Q: The target is an 8-oxo-dGTP diphosphatase from unclassified Acidobacteriota, possibly just one domain of it: MVIDVVAAVIRRDGKILITQRLDDVDLARLWEFPGGKVEAGESFEVALQREILEELGVEIRIHEEFFTTEHDYITKSVRLHFYVCTILRGEPAPLAVADLRWIRPDELWNFEFPPADADLIARLARDVR

The starting design is a 63-residue minibinder: DYAKEALRRSVVGGYFEARRRGLPATWENVRPLIEEFRKENGFPPLDEEDAEAQFLKYLNTPR

Where do they meet?

A: The binder's helix 1 lies along the target's W109 to D119. Helix 3 meets target P114 and P115, and the tail reaches toward target R21, Y73 and L80. All structures and binding effects here come from prediction, not from laboratory tests. Each mutant alters the parent, the best binder so far.

Q: V12, in helix 1, packs against target E112. Does V12L leave predicted binding unchanged?

A: No, it goes down, and the mutant has no reliable pose. Leucine branches farther from the backbone than valine, which may fit this spot poorly.

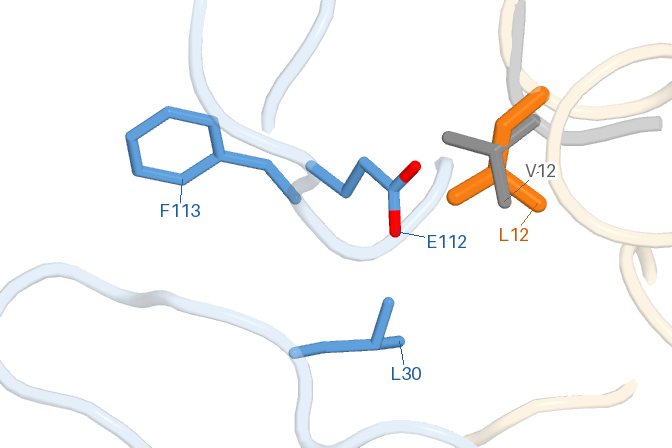
V12L near target L30, E112 and F113, with the old side chain gray, the new one orange and target residues blue. Here and below, any dashes link polar atoms that lie close in one sampled model; the description keeps to bonds found in a majority of the models.

Q: R19 forms a salt bridge with target D119. Y58 rests on target L27, P114 and P115 and hydrogen-bonds to the F113 backbone, while L59 only grazes the target. Is R19E with Y58Q and L59Y predicted to be at least as good as the parent?

A: No, it falls far short, with no dependable placement. Putting an acid opposite target D119 and removing the ring from the prolines could both hurt.

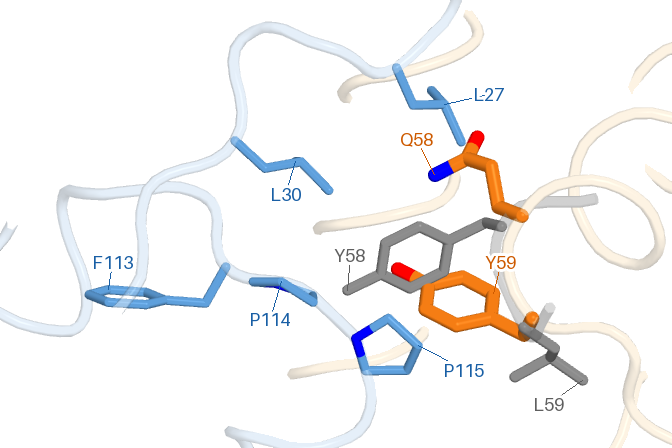
Y58Q and L59Y, laid onto the parent's pose, near target L27, F113, P114 and P115.

Q: K57 pairs with target D26, Y58 covers the prolines, and T61's backbone bonds to target Y73. Is K57G with Y58N and T61S favourable in the prediction?

A: No, it is strongly unfavourable, and the binder's position becomes uncertain. The ring and a charge pair go together, and glycine may loosen helix 3, so no single cause stands out.

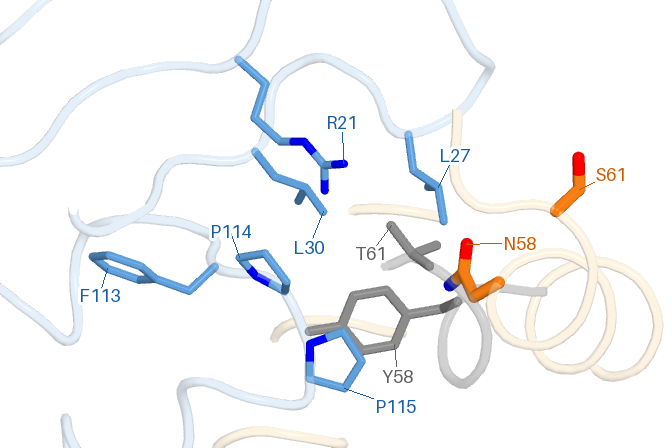
Y58N and T61S, laid onto the parent's pose, near target R21, F113, P114 and P115.

Q: Y15 packs on target P115 and A118 and bonds to the P115 backbone; L59 brushes the same proline. Is predicted binding diminished by Y15E with L59M?

A: Yes, greatly, and no convincing complex emerges. I suspect the swap of a ring for a charge on a nonpolar patch, though L59M may contribute.

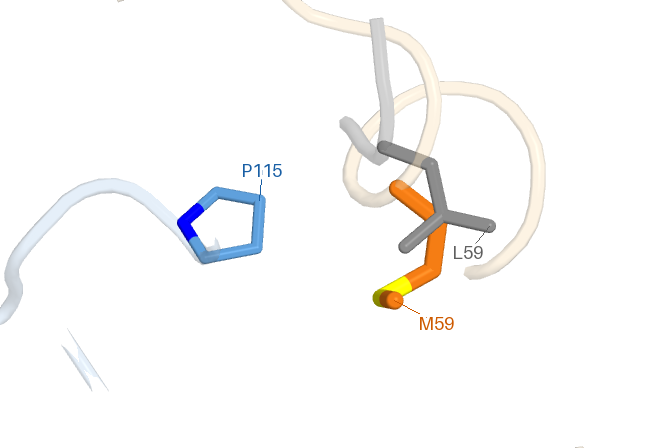
L59M beside target P115.

Q: P62, in the tail, bonds to target R21 through its backbone. Can P62K out-bind the parent in the model?

A: No, it ties, and the parent stays. The lysine gives up that bond and lies against target K76, where added packing may offset the repulsion of like charges.

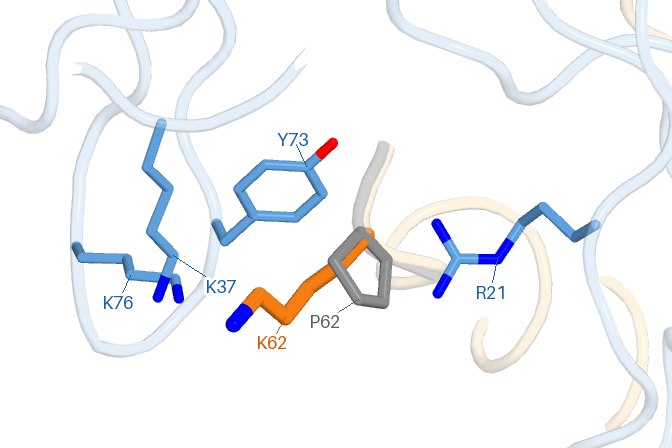
P62K among target R21, K37, Y73 and K76.

Q: Y58 sits on the prolines. R63 forms salt bridges with target E32 and D117, bonds to the F33 backbone and packs on L80. Is Y58W with R63Q predicted to outperform the parent?

A: No, they perform alike, so neither is kept. W58 still covers target P114 and P115, without the bond to F113. Q63 keeps target L80 and hydrogen-bonds to D117, and its backbone bonds to R21 and Y73. Binder K57 loses target D26. Another aromatic at 58 and a neutral polar residue at 63 seem tolerable together.

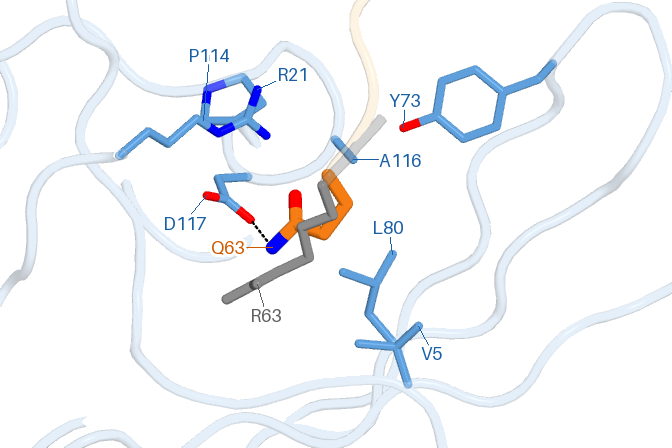
R63Q among target R21, Y73, L80 and D117.

Q: R9, in helix 1, hardly reaches target E112. Does R9K leave predicted binding unchanged?

A: Yes, essentially, and R9 stays. Lysine makes the same marginal contact and preserves the positive charge, which may be all this position needs.

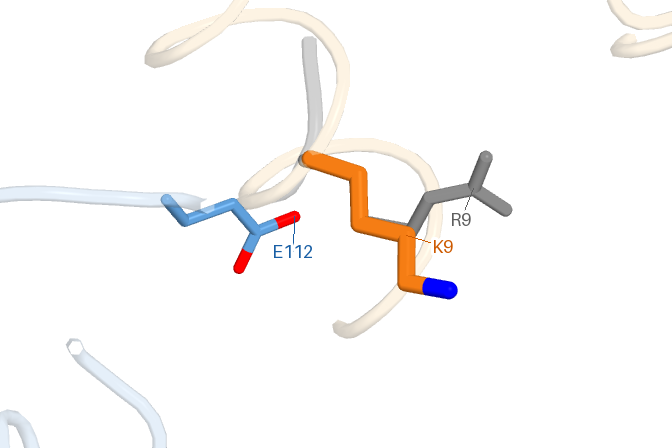
R9K near target E112.

Q: P62 offers its backbone bond to target R21. Is P62F expected to be at least as good as the parent?

A: Yes, it matches it, though without replacing it. F62 keeps the bond and packs on target Y73 and K76. Extra contact here apparently buys little.

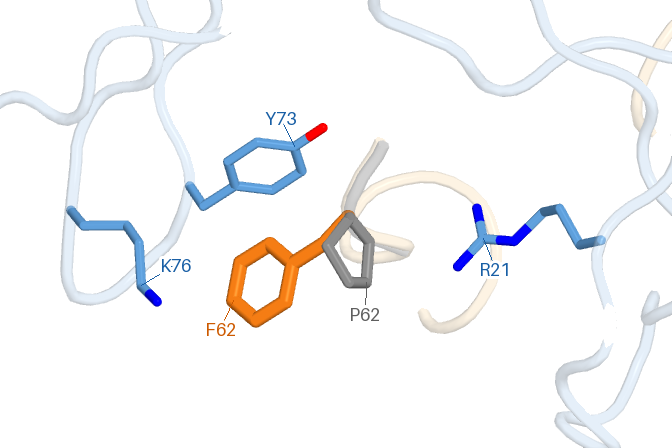
P62F beside target R21, Y73 and K76.

Q: R20 lies against target W109, and L59 skims target H71, Y73 and P115. Is R20F with L59A favourable in the prediction?

A: Yes, and this becomes the parent. F20 packs on target W109, A122 and R129, while A59 remains marginal. The gain comes despite Y15 losing its bond to target P115 and R63 its bridge to target E32. A ring plausibly suits the tryptophan and alanine better than a charge does, but L59A may share the credit.

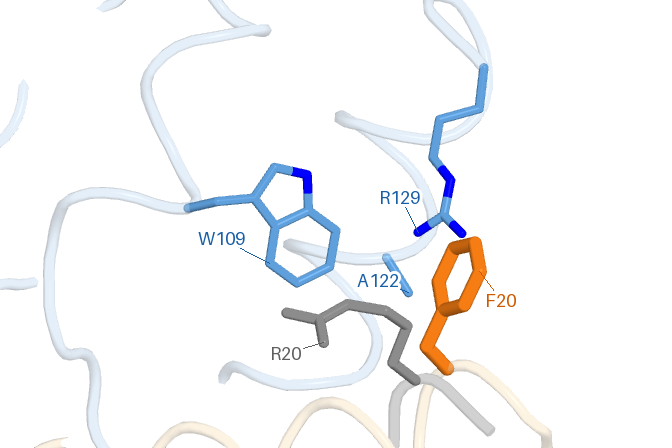
R20F against target W109, A122 and R129.

Q: R8 bridges to target E112 and touches L27 and A28. R19 bridges to target D119, and P62 bonds to target R21. Is predicted binding diminished by R8Y with R19K and P62K?

A: Yes, sharply, with no trustworthy pose. P62K was neutral in the earlier parent, so suspicion falls on the arginines: tyrosine cannot form a salt bridge, and lysine has a shorter reach.

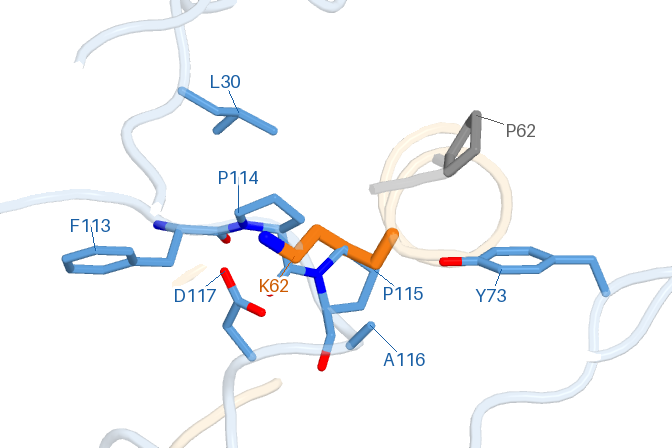
P62K, laid onto the parent's pose, near target Y73, P115 and D117.

Q: F16 packs on target F113, D117, A118 and I121. Y58 covers the prolines, and R63 pairs with target D117. Can F16A with Y58R and R63H out-bind the parent in the model?

A: No, it falls far short and finds no settled position. Alanine probably leaves a gap, and arginine may replace the ring poorly, but the effects cannot be separated.

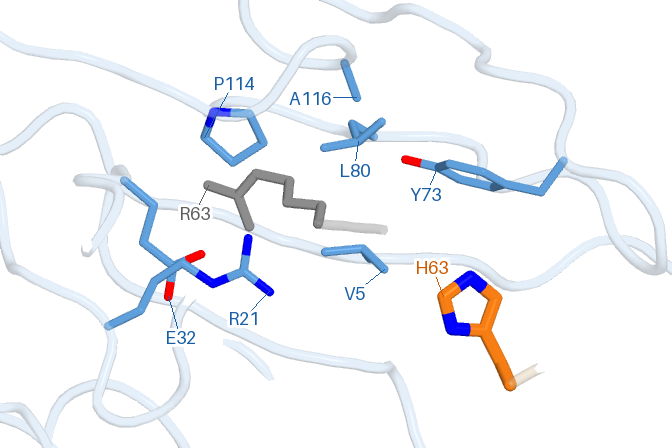
R63H, laid onto the parent's pose, near target R21, E32, Y73 and L80.

Q: R19 touches target A118 as well as D119, and T61's backbone bonds to target Y73. Is R19N with T61W predicted to outperform the parent?

A: No, it underperforms badly, and its placement is unreliable. Asparagine cannot keep the salt bridge, and tryptophan may crowd the tail.

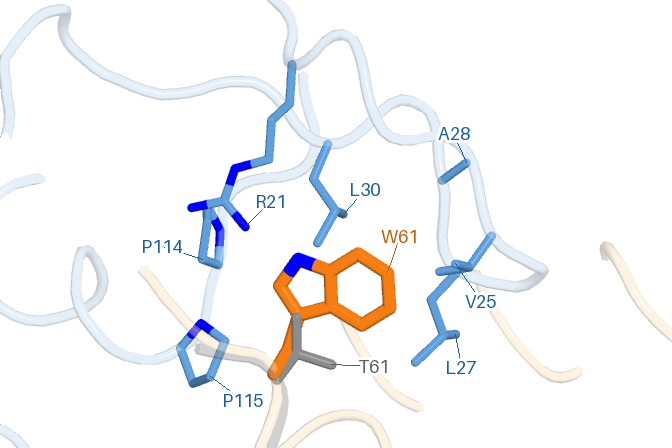
T61W near target R21, L27, L30 and P115.

Q: R9 still only skirts target E112. Does R9I leave predicted binding unchanged?

A: No, it goes down. I9 is just as marginal, and elsewhere F20's backbone gains a bond to target R126 and R63 gains contact with target A116. These contacts don't explain the drop. Since lysine was tolerated, a positive charge near target E112 may help at a distance.

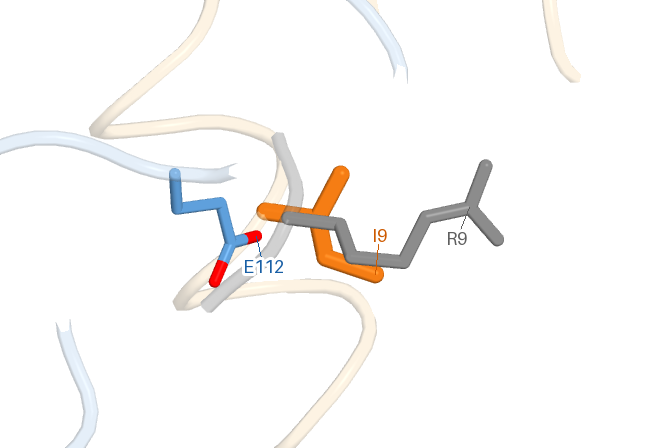
R9I near target E112.

Q: F16 rests on target F113, D117, A118 and I121. Is F16M expected to be at least as good as the parent?

A: Yes, it surpasses it by a wide margin and becomes the parent. M16 keeps just target F113 and A118, while F20 gains target R126 and R63 gains target A116. The slimmer, flexible side chain may let helix 1 settle better while still filling nonpolar space.

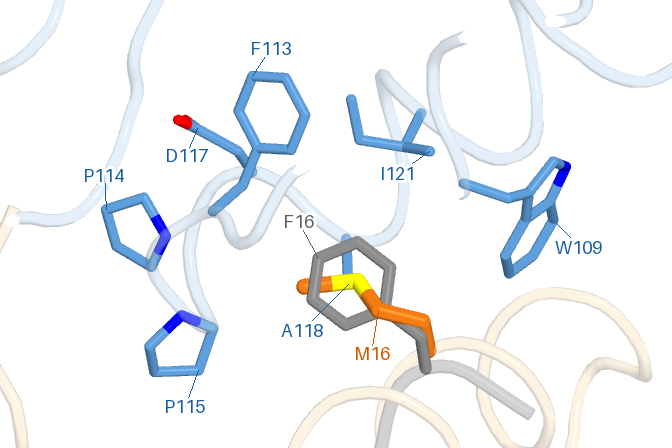
F16M among target W109, F113, A118 and I121.

Q: R9 is near target E112, and E17 bridges to target R129. R63 contacts target F33, L80, A116 and D117. Is R9E with E17D and R63F favourable in the prediction?

A: No, it is strongly unfavourable. D17 has no steady contact, and F20 also loses target R129. F63 shifts to target V5 and V78, abandoning D117, while E9 puts an acid near target E112. Poorer charge matching is a likely common thread.

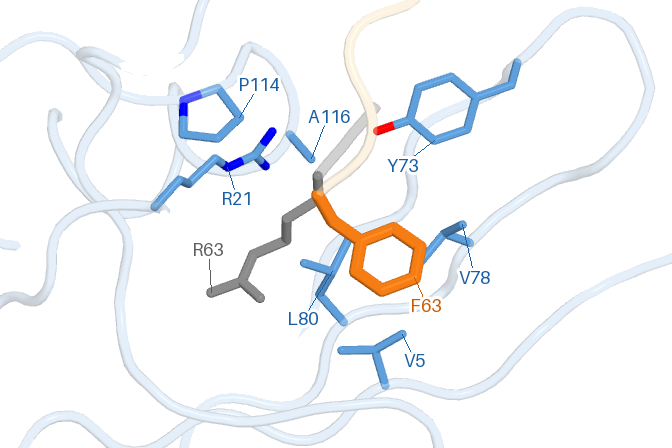
R63F among target V5, R21, Y73 and V78.

Q: V12 packs on target E112 and N60 on target I74. The binder's W27, in helix 2, has no lasting target contact. Is predicted binding diminished by V12I with W27F and N60Q?

A: No, it is enhanced, and all three carry forward. I12 stays on target E112, and F27 stays off the interface. Q60 packs on target Y73 and I74 and bonds to the I74 backbone, and R63's backbone gains a bond to target R21. Glutamine's length may help, and isoleucine keeps valine's branching near the backbone, unlike leucine. None is tested alone.

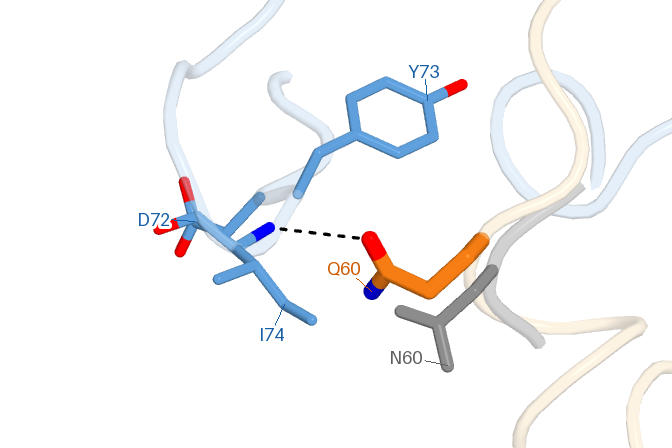
N60Q beside target D72, Y73 and I74.

Q: R9 is at the edge of target E112, and Q60 holds target Y73 and I74. Can R9Y with Q60E out-bind the parent in the model?

A: No, it falls short. Both keep their predecessors' contacts, so the cause may be charge: position 9 loses its positive one, and E60 adds a negative one near target D72.

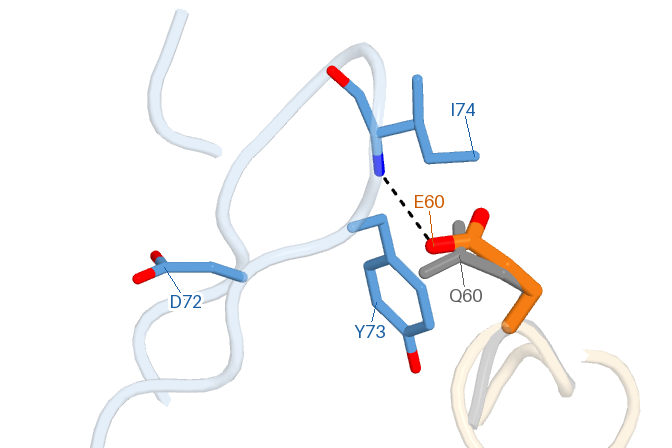
Q60E beside target D72, Y73 and I74.

Q: E5 has no steady target contact, while R19 and R63 pair with target D119 and D117. Is E5M with R19Y and R63Y predicted to outperform the parent?

A: No, it underperforms. M5 stays clear of the target. Y19 packs on target A118 and D119, and Y63 moves to target V5, K37 and V78. Despite new backbone bonds to target R126, the rings seem not to make up for the lost salt bridges.

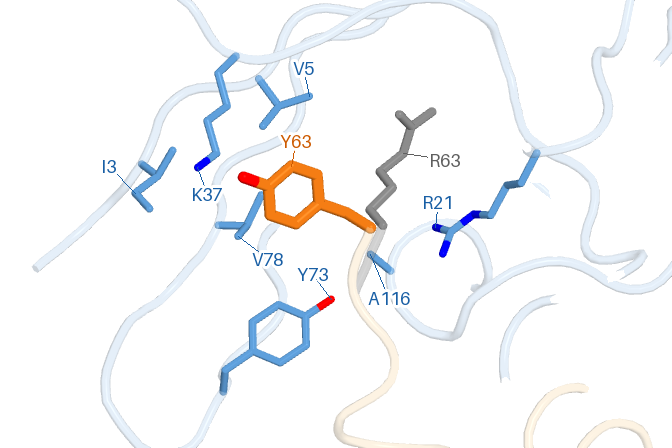
R63Y among target V5, K37, Y73 and V78.

Q: Y15 packs on target P115 and A118, and E17 bridges to target R129. F20 spans target W109, A122, A125, R126 and R129. Does Y15V with E17V and F20M leave predicted binding unchanged?

A: No, it drops steeply. Neither valine holds a steady contact, M20 keeps only target W109, and R63 loses its bond to target R21. The smaller side chains probably leave helix 1 with too little grip.

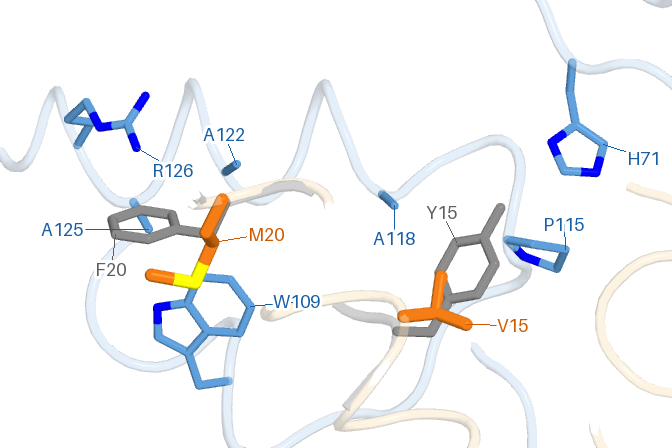
F20M and Y15V near target W109, P115, A118 and A122.

Q: Which design comes out best?

A: The one carrying V12I, F16M, R20F, W27F, L59A and N60Q. It is predicted to bind far better than the start, with a confidently modelled interface: DYAKEALRRSVIGGYMEARFRGLPATFENVRPLIEEFRKENGFPPLDEEDAEAQFLKYAQTPR

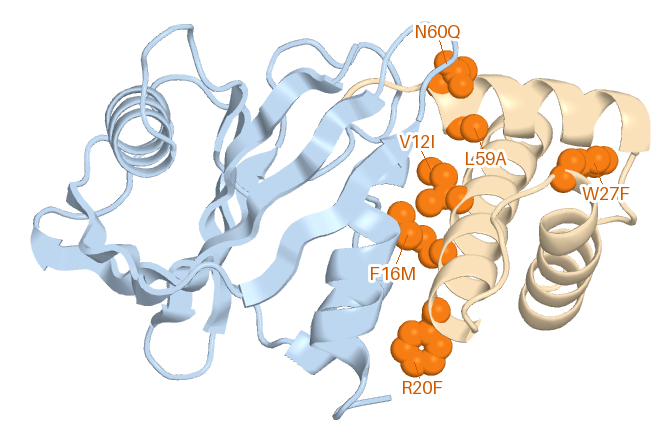
The final complex, with the target pale blue, the binder pale orange and side chains that differ from the start as orange spheres.

Q: What does this target want from a binder?

A: The predictions favor nonpolar packing bordered by matched charges. Methionine at 16, against target F113 and A118, is the clearest single gain. They also favor phenylalanine at 20 by target W109, aromatics at 15 and 58 around target P115, isoleucine or valine at 12, and glutamine at 60 by target Y73 and I74.

For charges, they favor R8 opposite target E112, a positive residue at 9, E17 opposite target R129 and R19 opposite target D119. Position 63 suits arginine, or perhaps glutamine, reaching target D117, while 62 is permissive.

They argue against leucine at 12 and isoleucine at 9. On the weaker evidence of combined mutations, they also argue against removing the rings at 15, 20 or 58, alanine at 16, aromatics at 63, and acids facing the target's acids.